# Substitutions in a nanobody against a nucleotidyl transferase domain protein

The target is a polymerase nucleotidyl transferase domain-containing protein from Spirochaetota.

Target sequence: MDAFEKIRYNGIKIDKETITVIARKYGIKELSVFGSSIRDDFNENSDIDFLVVFDSSKEISLFDLLEIEQYFEDKLGRRVDLVEADGLVNPIRKKEILNTKMVLYVA

Starting nanobody sequence: EVQLVESGGGLVQAGGSLRLFCAASGFTLGPYKIAWLRQAPGKRREWVALINRHEYILYADSVKDRFTISRDNAKNTVSLQMNSLKPEDTAIYFCARKQRPKTWLWGQGTQVTVSS

The two are predicted to dock like this:
């Protein structure tokens, strides 16, 4: 099942064009979903979790992160959390996220 | 009844350290994105540090490597350890919880004054 089909099943409606706009602006190389948004226990109170990979030459500021989250929140009508894999210091949690993510976008 | 209360502010000399606490009442912090912001006299509020429920952390460039945000779920608090303080760190510091898209629940703030 492709990632867009999986999240649509949970009522999350977003297209690749919407992702591409913000991805080009901030140099996103890959965007994936993880967490409850790709599980069967997703509900009206669940947040949407994105795993993001930026261009290796980019340093994303706190303001950049908040702007990207706001963009997705405006499009999706839900709270959004962005996570970079390199910002995860707990290796067990990092492995869990990387093993369960579903890719939505590759530059 | 849902509240955030900041504490730990005070007067400190430049080069010193201070630890701020943000305590939640009426809810459990663990599932929430928490941020610290500050407002210096005559300036706009600025974001200082953020921690989300996955423990992803990001800092403003001006405080990077000097400040540390951490979460203590057993005490239902988030803290901000501030080292190597400078006079330009003087501000009212607020903690905030993400509430809904576009909205944050704010605490009342705690004053930090760094003397030269």
């Amino acid at each position: 099942m492709d990632a867009f089909e999986k999240i649509r099943y949970n009522g999350i409606k977003i297209d690749k064009e919407t992702i591409t706009v913000i991805a080009r602006k901030y140099g996103i190389k890959e965007l994936s979903v993880f967490g409850s948004s790709i599980r069967d226990d997703f509900n009206e109170n669940s947040d949407i979790d994105f795993l993001v990979v930026f261009d290796s030459s980019k340093e994303i500021s706190l303001f950049d992160l908040l702007e990207i989250e706001q963009y997705f929140e405006d499009k999706l009508g839900r709270r959004v959390d962005l996570v970079e894999a390199d910002g995860l210091v707990n290796p067990i949690r990092k492995k869990e996220i990387l093993n369960t993510k579903m890719v939505l976008y590759v530059a | 009844e849902v509240q955030l209360v900041e504490s730990g502010g005070g007067l400190v000399q430049a080069g010193g350290s201070l630890r701020l606490f943000c305590a939640a009442s009426g809810f459990t912090l663990g599932p929430y994105k928490i941020a610290w912001l500050r407002q210096a006299p005559g300036k706009r509020r600025e974001w200082v540090a953020l921690i989300n429920r996955h423990e992803y952390i990001l800092y403003a460039d001006s405080v990077k490597d000097r400040f540390t945000i951490s979460r203590d779920n057993a005490k239902n608090t988030v803290s901000l350890q501030m080292n190597s303080l400078k006079p330009e760190d003087t501000a009212i510091y607020f903690c905030a919880r993400k509430q809904r898209p576009k909205t944050w629940l704010w605490g009342q703030g705690t004053q930090v004054t760094v003397s030269s």

The site combines a hydrophobic helical face (L62, L65, L66), a strand and adjoining residues (V80 to G87), and acidic side chains including D49, E69, E73 and D81. Each chain is numbered sequentially, without an antibody numbering scheme, and every substitution is in the nanobody. The template is the best design so far. All structures and binding effects described here are computed, not measured.

## L58I

L58 in CDR2 rests against target L62 and L65. For the L58I variant, predicted affinity improves, and this design becomes the template. Isoleucine keeps both contacts, while neighbouring I57 gains a backbone hydrogen bond with target G87. The β-branched side chain may favor a backbone shape that allows this bond.

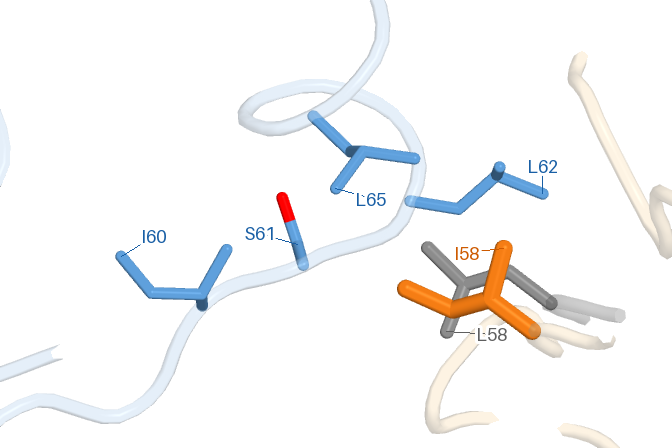
L58I beside target L62 and L65, with the old side chain gray, the new one orange and target residues blue. The close-ups each come from a single predicted structure, whose polar contacts are dashed; the description keeps to bonds found in a majority of the models.

## Y56Q

Y56 in CDR2 lies against target L65, V83, E84 and G87 and hydrogen-bonds to E84. The Y56Q substitution is predicted to compromise affinity. Glutamine bonds to the E84 backbone but misses L65, and binder N52 and I57 lose their hydrogen bonds to the target backbone. The ring probably helps seat the surrounding loop.

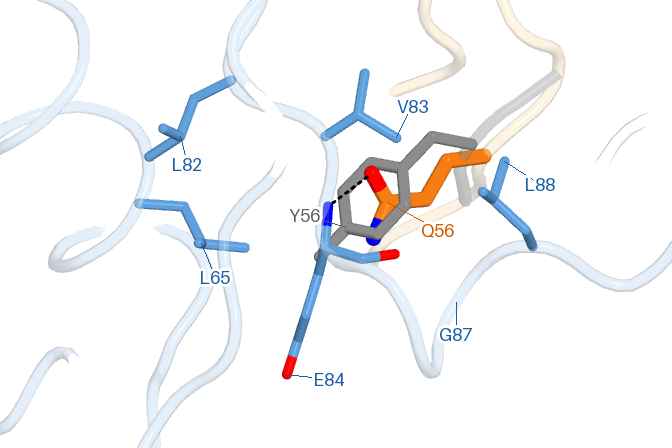
Y56Q with target L65, V83, E84 and G87.

## Y56L

Leucine now replaces the same tyrosine, which spans target L65 and E84. The modelled result is probably a much worse binder. No reliable bound arrangement emerges, suggesting that hydrophobicity alone is insufficient here.

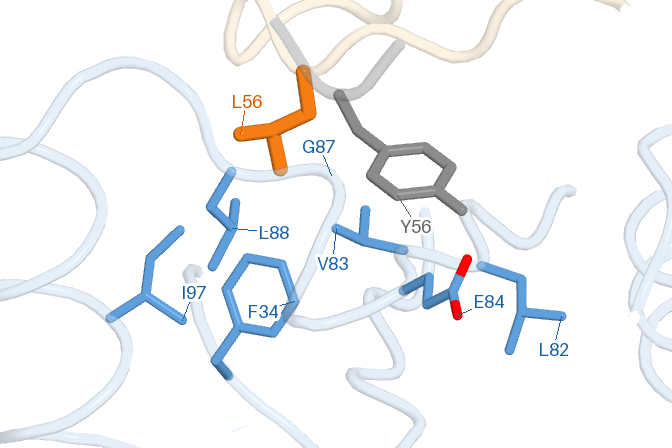
Y56L with target V83, E84, G87 and L88.

## R53L and Y56P

This design changes both R53, which forms a salt bridge from CDR2 to target D49, and Y56, beside target V83 and E84. Predicted affinity declines sharply, and the complex cannot be modelled with confidence. Losing the charge, losing the ring or constraining the backbone could each be responsible.

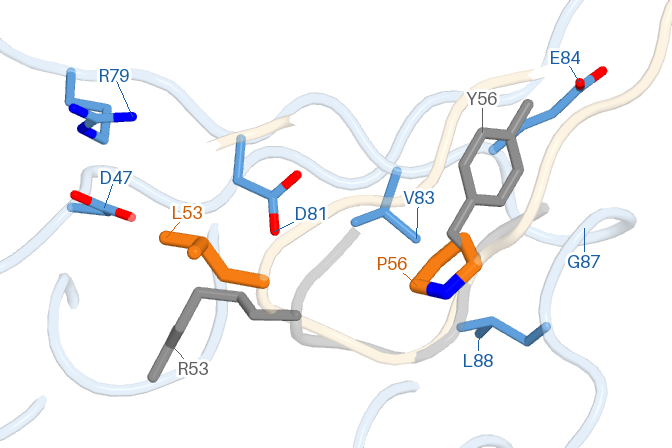
R53L and Y56P with target D47, D81, V83 and E84.

## K98M and K102Y

In CDR3, K98 and K102 form salt bridges with target E73 and D74, respectively. Together, K98M and K102Y are expected to compromise affinity severely. The nanobody's placement becomes uncertain. Removing two positive charges opposite an acidic helix is a plausible cause, but neither substitution is tested alone.

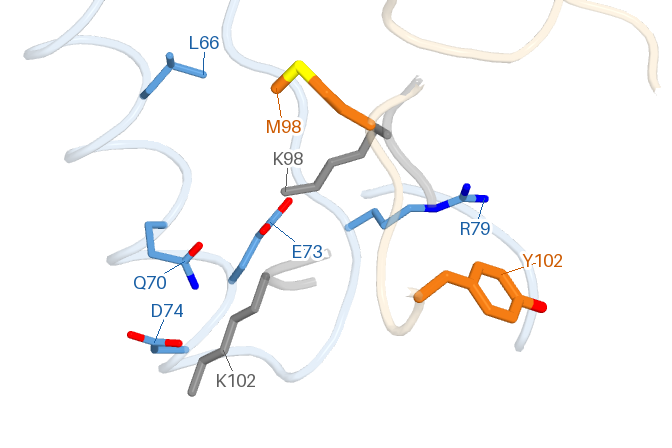
K98M and K102Y, overlaid on the template's pose, near target Q70, E73 and D74.

## K33S

K33 in CDR1 pairs with target E69 and D81 and hydrogen-bonds to the V80 backbone. By prediction, K33S is probably a neutral change, and the template keeps lysine. Serine hydrogen-bonds to D81, while binder K98 takes up a salt bridge with E69. Binder Y32 and I57 also gain packing against target R79 and V89, so neighbours may compensate for the loss.

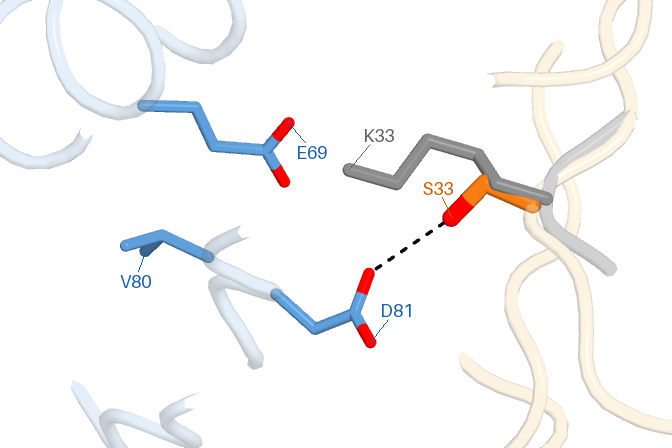
K33S with target E69, V80 and D81.

## E55F and K98Y

E55 in CDR2 only grazes target G87, L88 and V89, whereas binder K98 pairs with target E73. For the E55F/K98Y variant, computed affinity declines steeply. Neither ring makes substantial contact. Binder K33 and W104 reach target L66, but binder N52 loses its hydrogen bond, and H54 and P101 lose some packing. The pair appears to sacrifice a salt bridge and unsettle both loops.

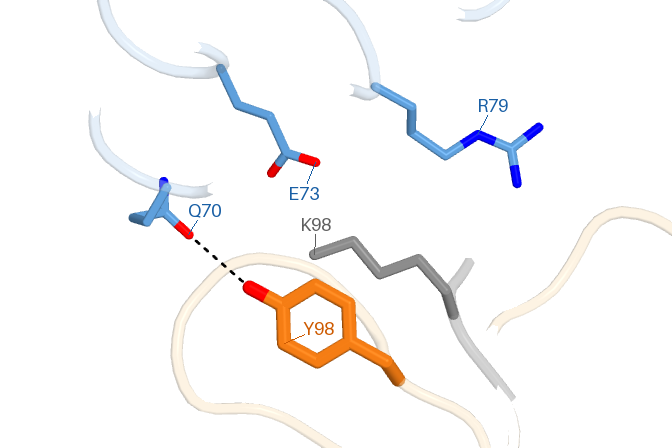
K98Y with target Q70, E73 and R79.

## I57L and P101Y

I57 bonds through its backbone to target G87, and P101 in CDR3 sits against target E73, R78 and R79. The I57L and P101Y substitutions compromise predicted affinity. Leucine keeps the bond and adds contact with target V89, while tyrosine exchanges R79 for target G77. Losing proline's rigidity may matter, but the contacts offer no clear explanation.

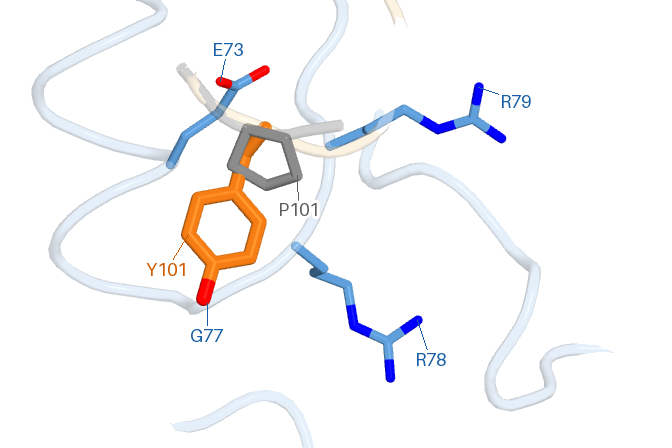
P101Y with target E73, G77, R78 and R79.

## I57M

Here I57, the backbone partner of target G87, changes alone. I57M is probably neutral for predicted binding and is not retained. Methionine makes no persistent target contact, which suggests that the G87 bond is dispensable.

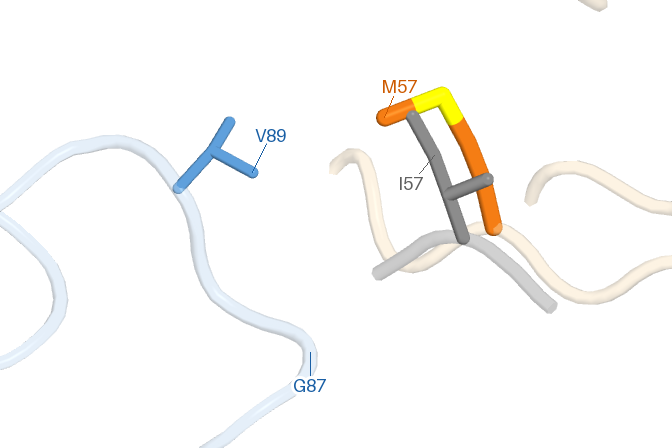
I57M with target G87 and V89.

## H54K

H54 in CDR2 nestles against target F34, D49 and V83, hydrogen-bonding to D49 and R93. For the H54K variant, modelled affinity declines greatly, and no dependable complex is found. A flexible lysine probably cannot reproduce the ring's packing and hydrogen bonds, and R93 may repel its charge.

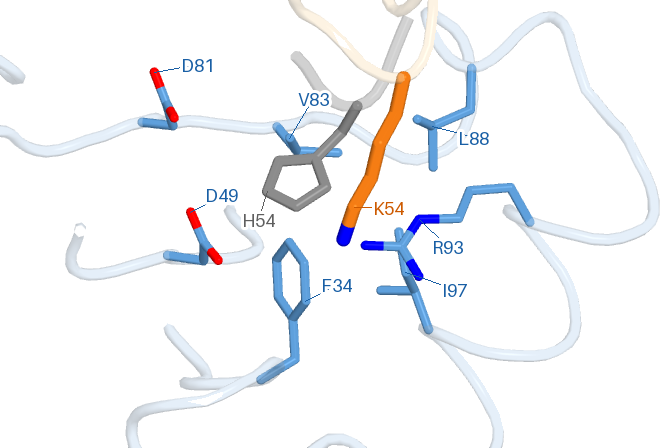
H54K, overlaid on the template's pose, with target F34, D49, V83 and R93.

## Y32F

Y32 in CDR1 only brushes target R79. The Y32F substitution is expected to spare affinity, and the template stays unchanged. Phenylalanine makes the same marginal contact, so the hydroxyl seems to contribute little.

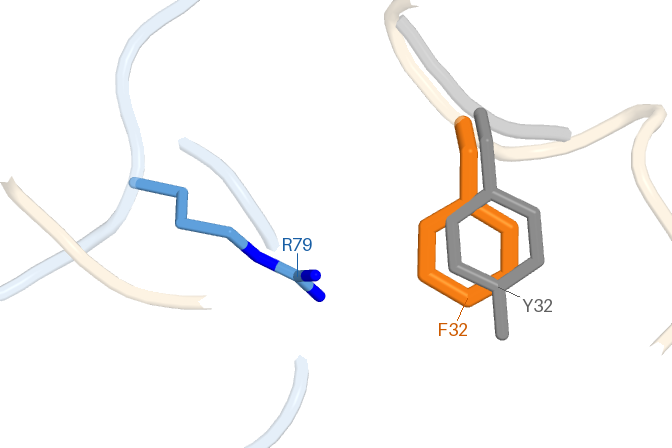
Y32F with target R79.

## R53K and K98P

R53 and K98 form salt bridges with target D49 and E73, respectively. In the model, R53K with K98P probably makes a better binder, and both enter the template. K53 pairs with target D47 and D81, while P98 meets target L66. Binder W47 shifts from L66 to target S61 and F63, binder K33 trades its V80 bond for L66 contact, and binder P101 leaves E73. The interface seems to settle differently along the helix, though neither substitution can be credited separately.

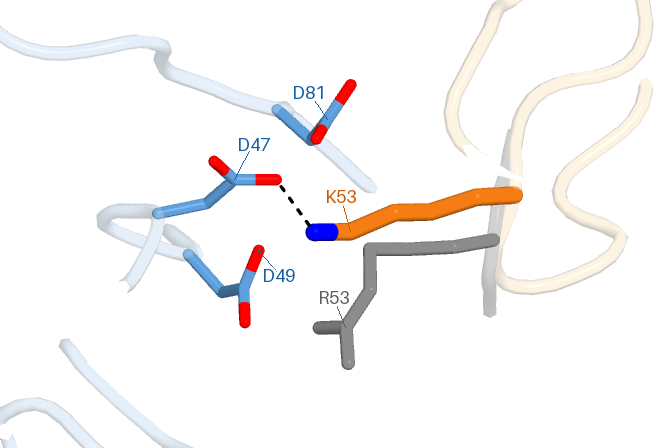
R53K with target D47, D49 and D81.

## R100S

In this template, R100 in CDR3 lies against target E73 and forms a salt bridge with it. For the R100S variant, predicted affinity improves, and serine is carried forward. It makes only glancing contact with target L66 and Q70, but binder P101 now packs against L66, E67 and Q70. Removing the long side chain probably lets the loop fit the helix more closely.

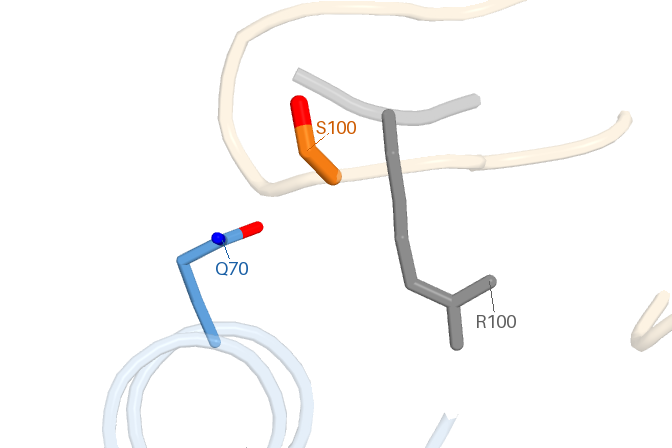
R100S near target Q70, with the previous binder overlaid on the new pose.

## T28P

T28 in CDR1 has no lasting contact with the target. The T28P substitution leaves computed affinity about the same and is not adopted. Proline also stays clear of the interface, which likely explains the tolerance.

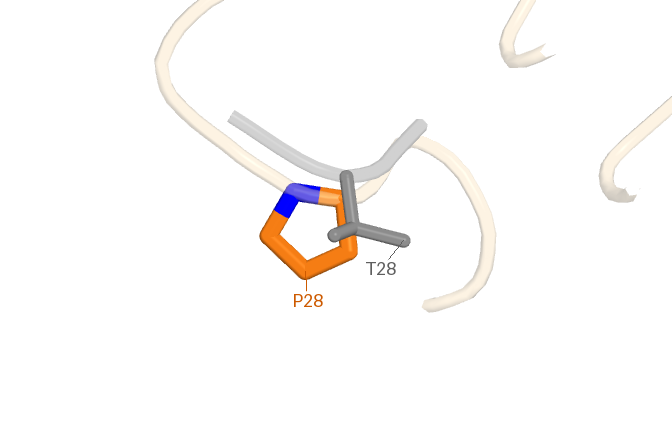
T28P, with no target residue close enough to draw.

## Y56W

Y56 still contacts target L65, V83 and G87 and hydrogen-bonds to E84. Y56W is predicted to be a much worse binder, with no trustworthy placement on the target. The larger ring may not fit, and it lacks tyrosine's hydroxyl. Alongside the other replacements, this suggests a need for tyrosine's particular shape and polarity.

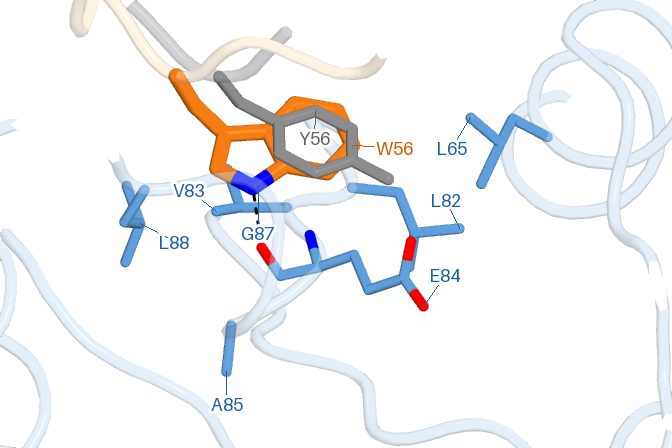
Y56W with target L65, V83, E84 and G87.

## K53W

K53 bridges target D47 and D81. For the K53W variant, expected affinity declines sharply. Tryptophan lies against target R79 and D81 but cannot form salt bridges. Although the binder's P31 backbone gains a hydrogen bond to R79, binder W47, H54 and P101 each lose some packing. This acidic patch appears to prefer positive charge to aromatic bulk.

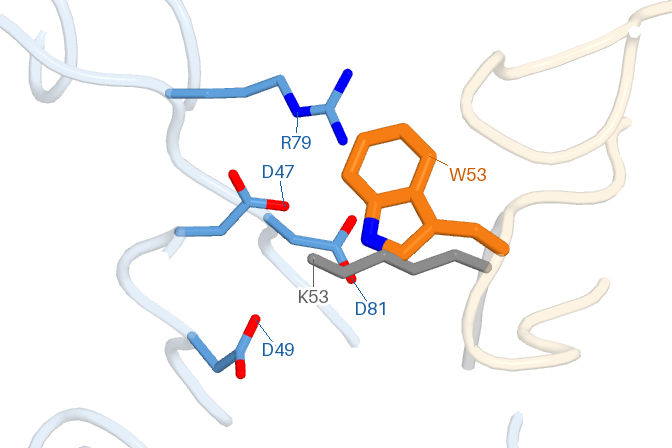
K53W with target D47, D49, R79 and D81.

## E55D

E55 skims target residues G87 to N90. The E55D substitution spares predicted affinity, and the template retains glutamate. Aspartate remains peripheral, while binder K33 adds packing against target E69. Side-chain length seems to matter little between these two acids.

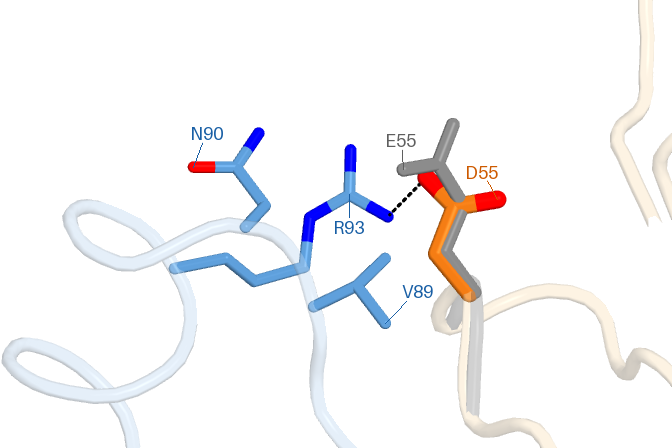
E55D with target V89, N90 and R93.

## Q99E and T103S

Neither Q99 nor T103 in CDR3 contacts the target consistently in this template. Q99E with T103S is probably a neutral change in modelled binding, and neither is kept. Both new residues remain unengaged. Binder K33 comes near the similarly charged target R79, apparently at little net cost.

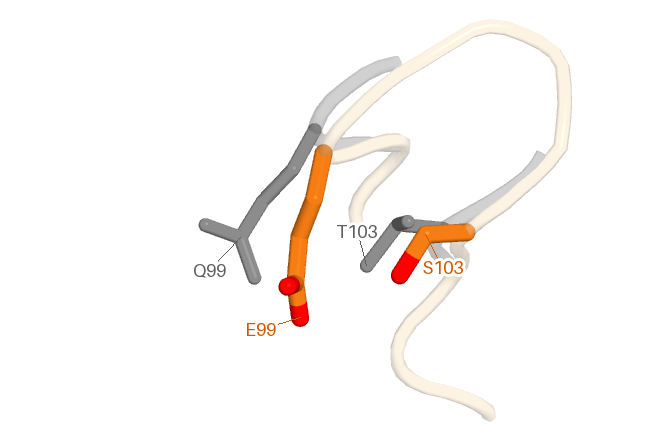
Q99E and T103S, with no target residue close enough to draw.

## The design combining R53K, L58I, K98P and R100S

The best design carries these four substitutions. It is predicted to bind far better than the starting nanobody, and its interface is modelled with confidence.

Final sequence: EVQLVESGGGLVQAGGSLRLFCAASGFTLGPYKIAWLRQAPGKRREWVALINKHEYIIYADSVKDRFTISRDNAKNTVSLQMNSLKPEDTAIYFCARPQSPKTWLWGQGTQVTVSS

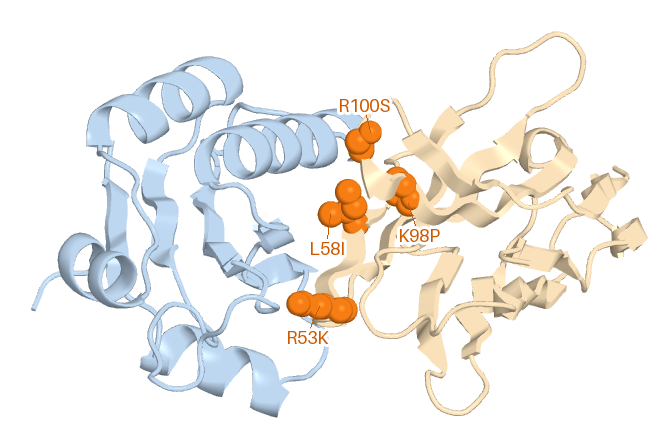
The final complex, with the target pale blue, the binder pale orange and the side chains changed by R53K, L58I, K98P and R100S as orange spheres.

## What the target wants from a binder

The predictions favor an interface anchored by CDR2. Binder position 56 suits tyrosine, which combines packing on target L65 and V83 with a hydrogen bond to E84. Position 54 suits histidine against target F34, D49 and V83, and position 53 a positive side chain facing the aspartates.

On the target helix, the models favor close nonpolar packing. Binder I58 meets target L62 and L65, supported by binder W47, L50 and W104 around L62. In CDR3, proline at 98 (tested only with K53), a small residue at 100 and proline at 101 bring the loop against target L66, an arrangement preferred over the earlier salt bridges to E73.

The predictions argue against replacing Y56, putting lysine at 54 or tryptophan at 53, and removing CDR3 salt bridges without gaining a better fit. The changes tried at binder positions 28, 32, 33, 99 and 103, like E55D and I57M, make little predicted difference.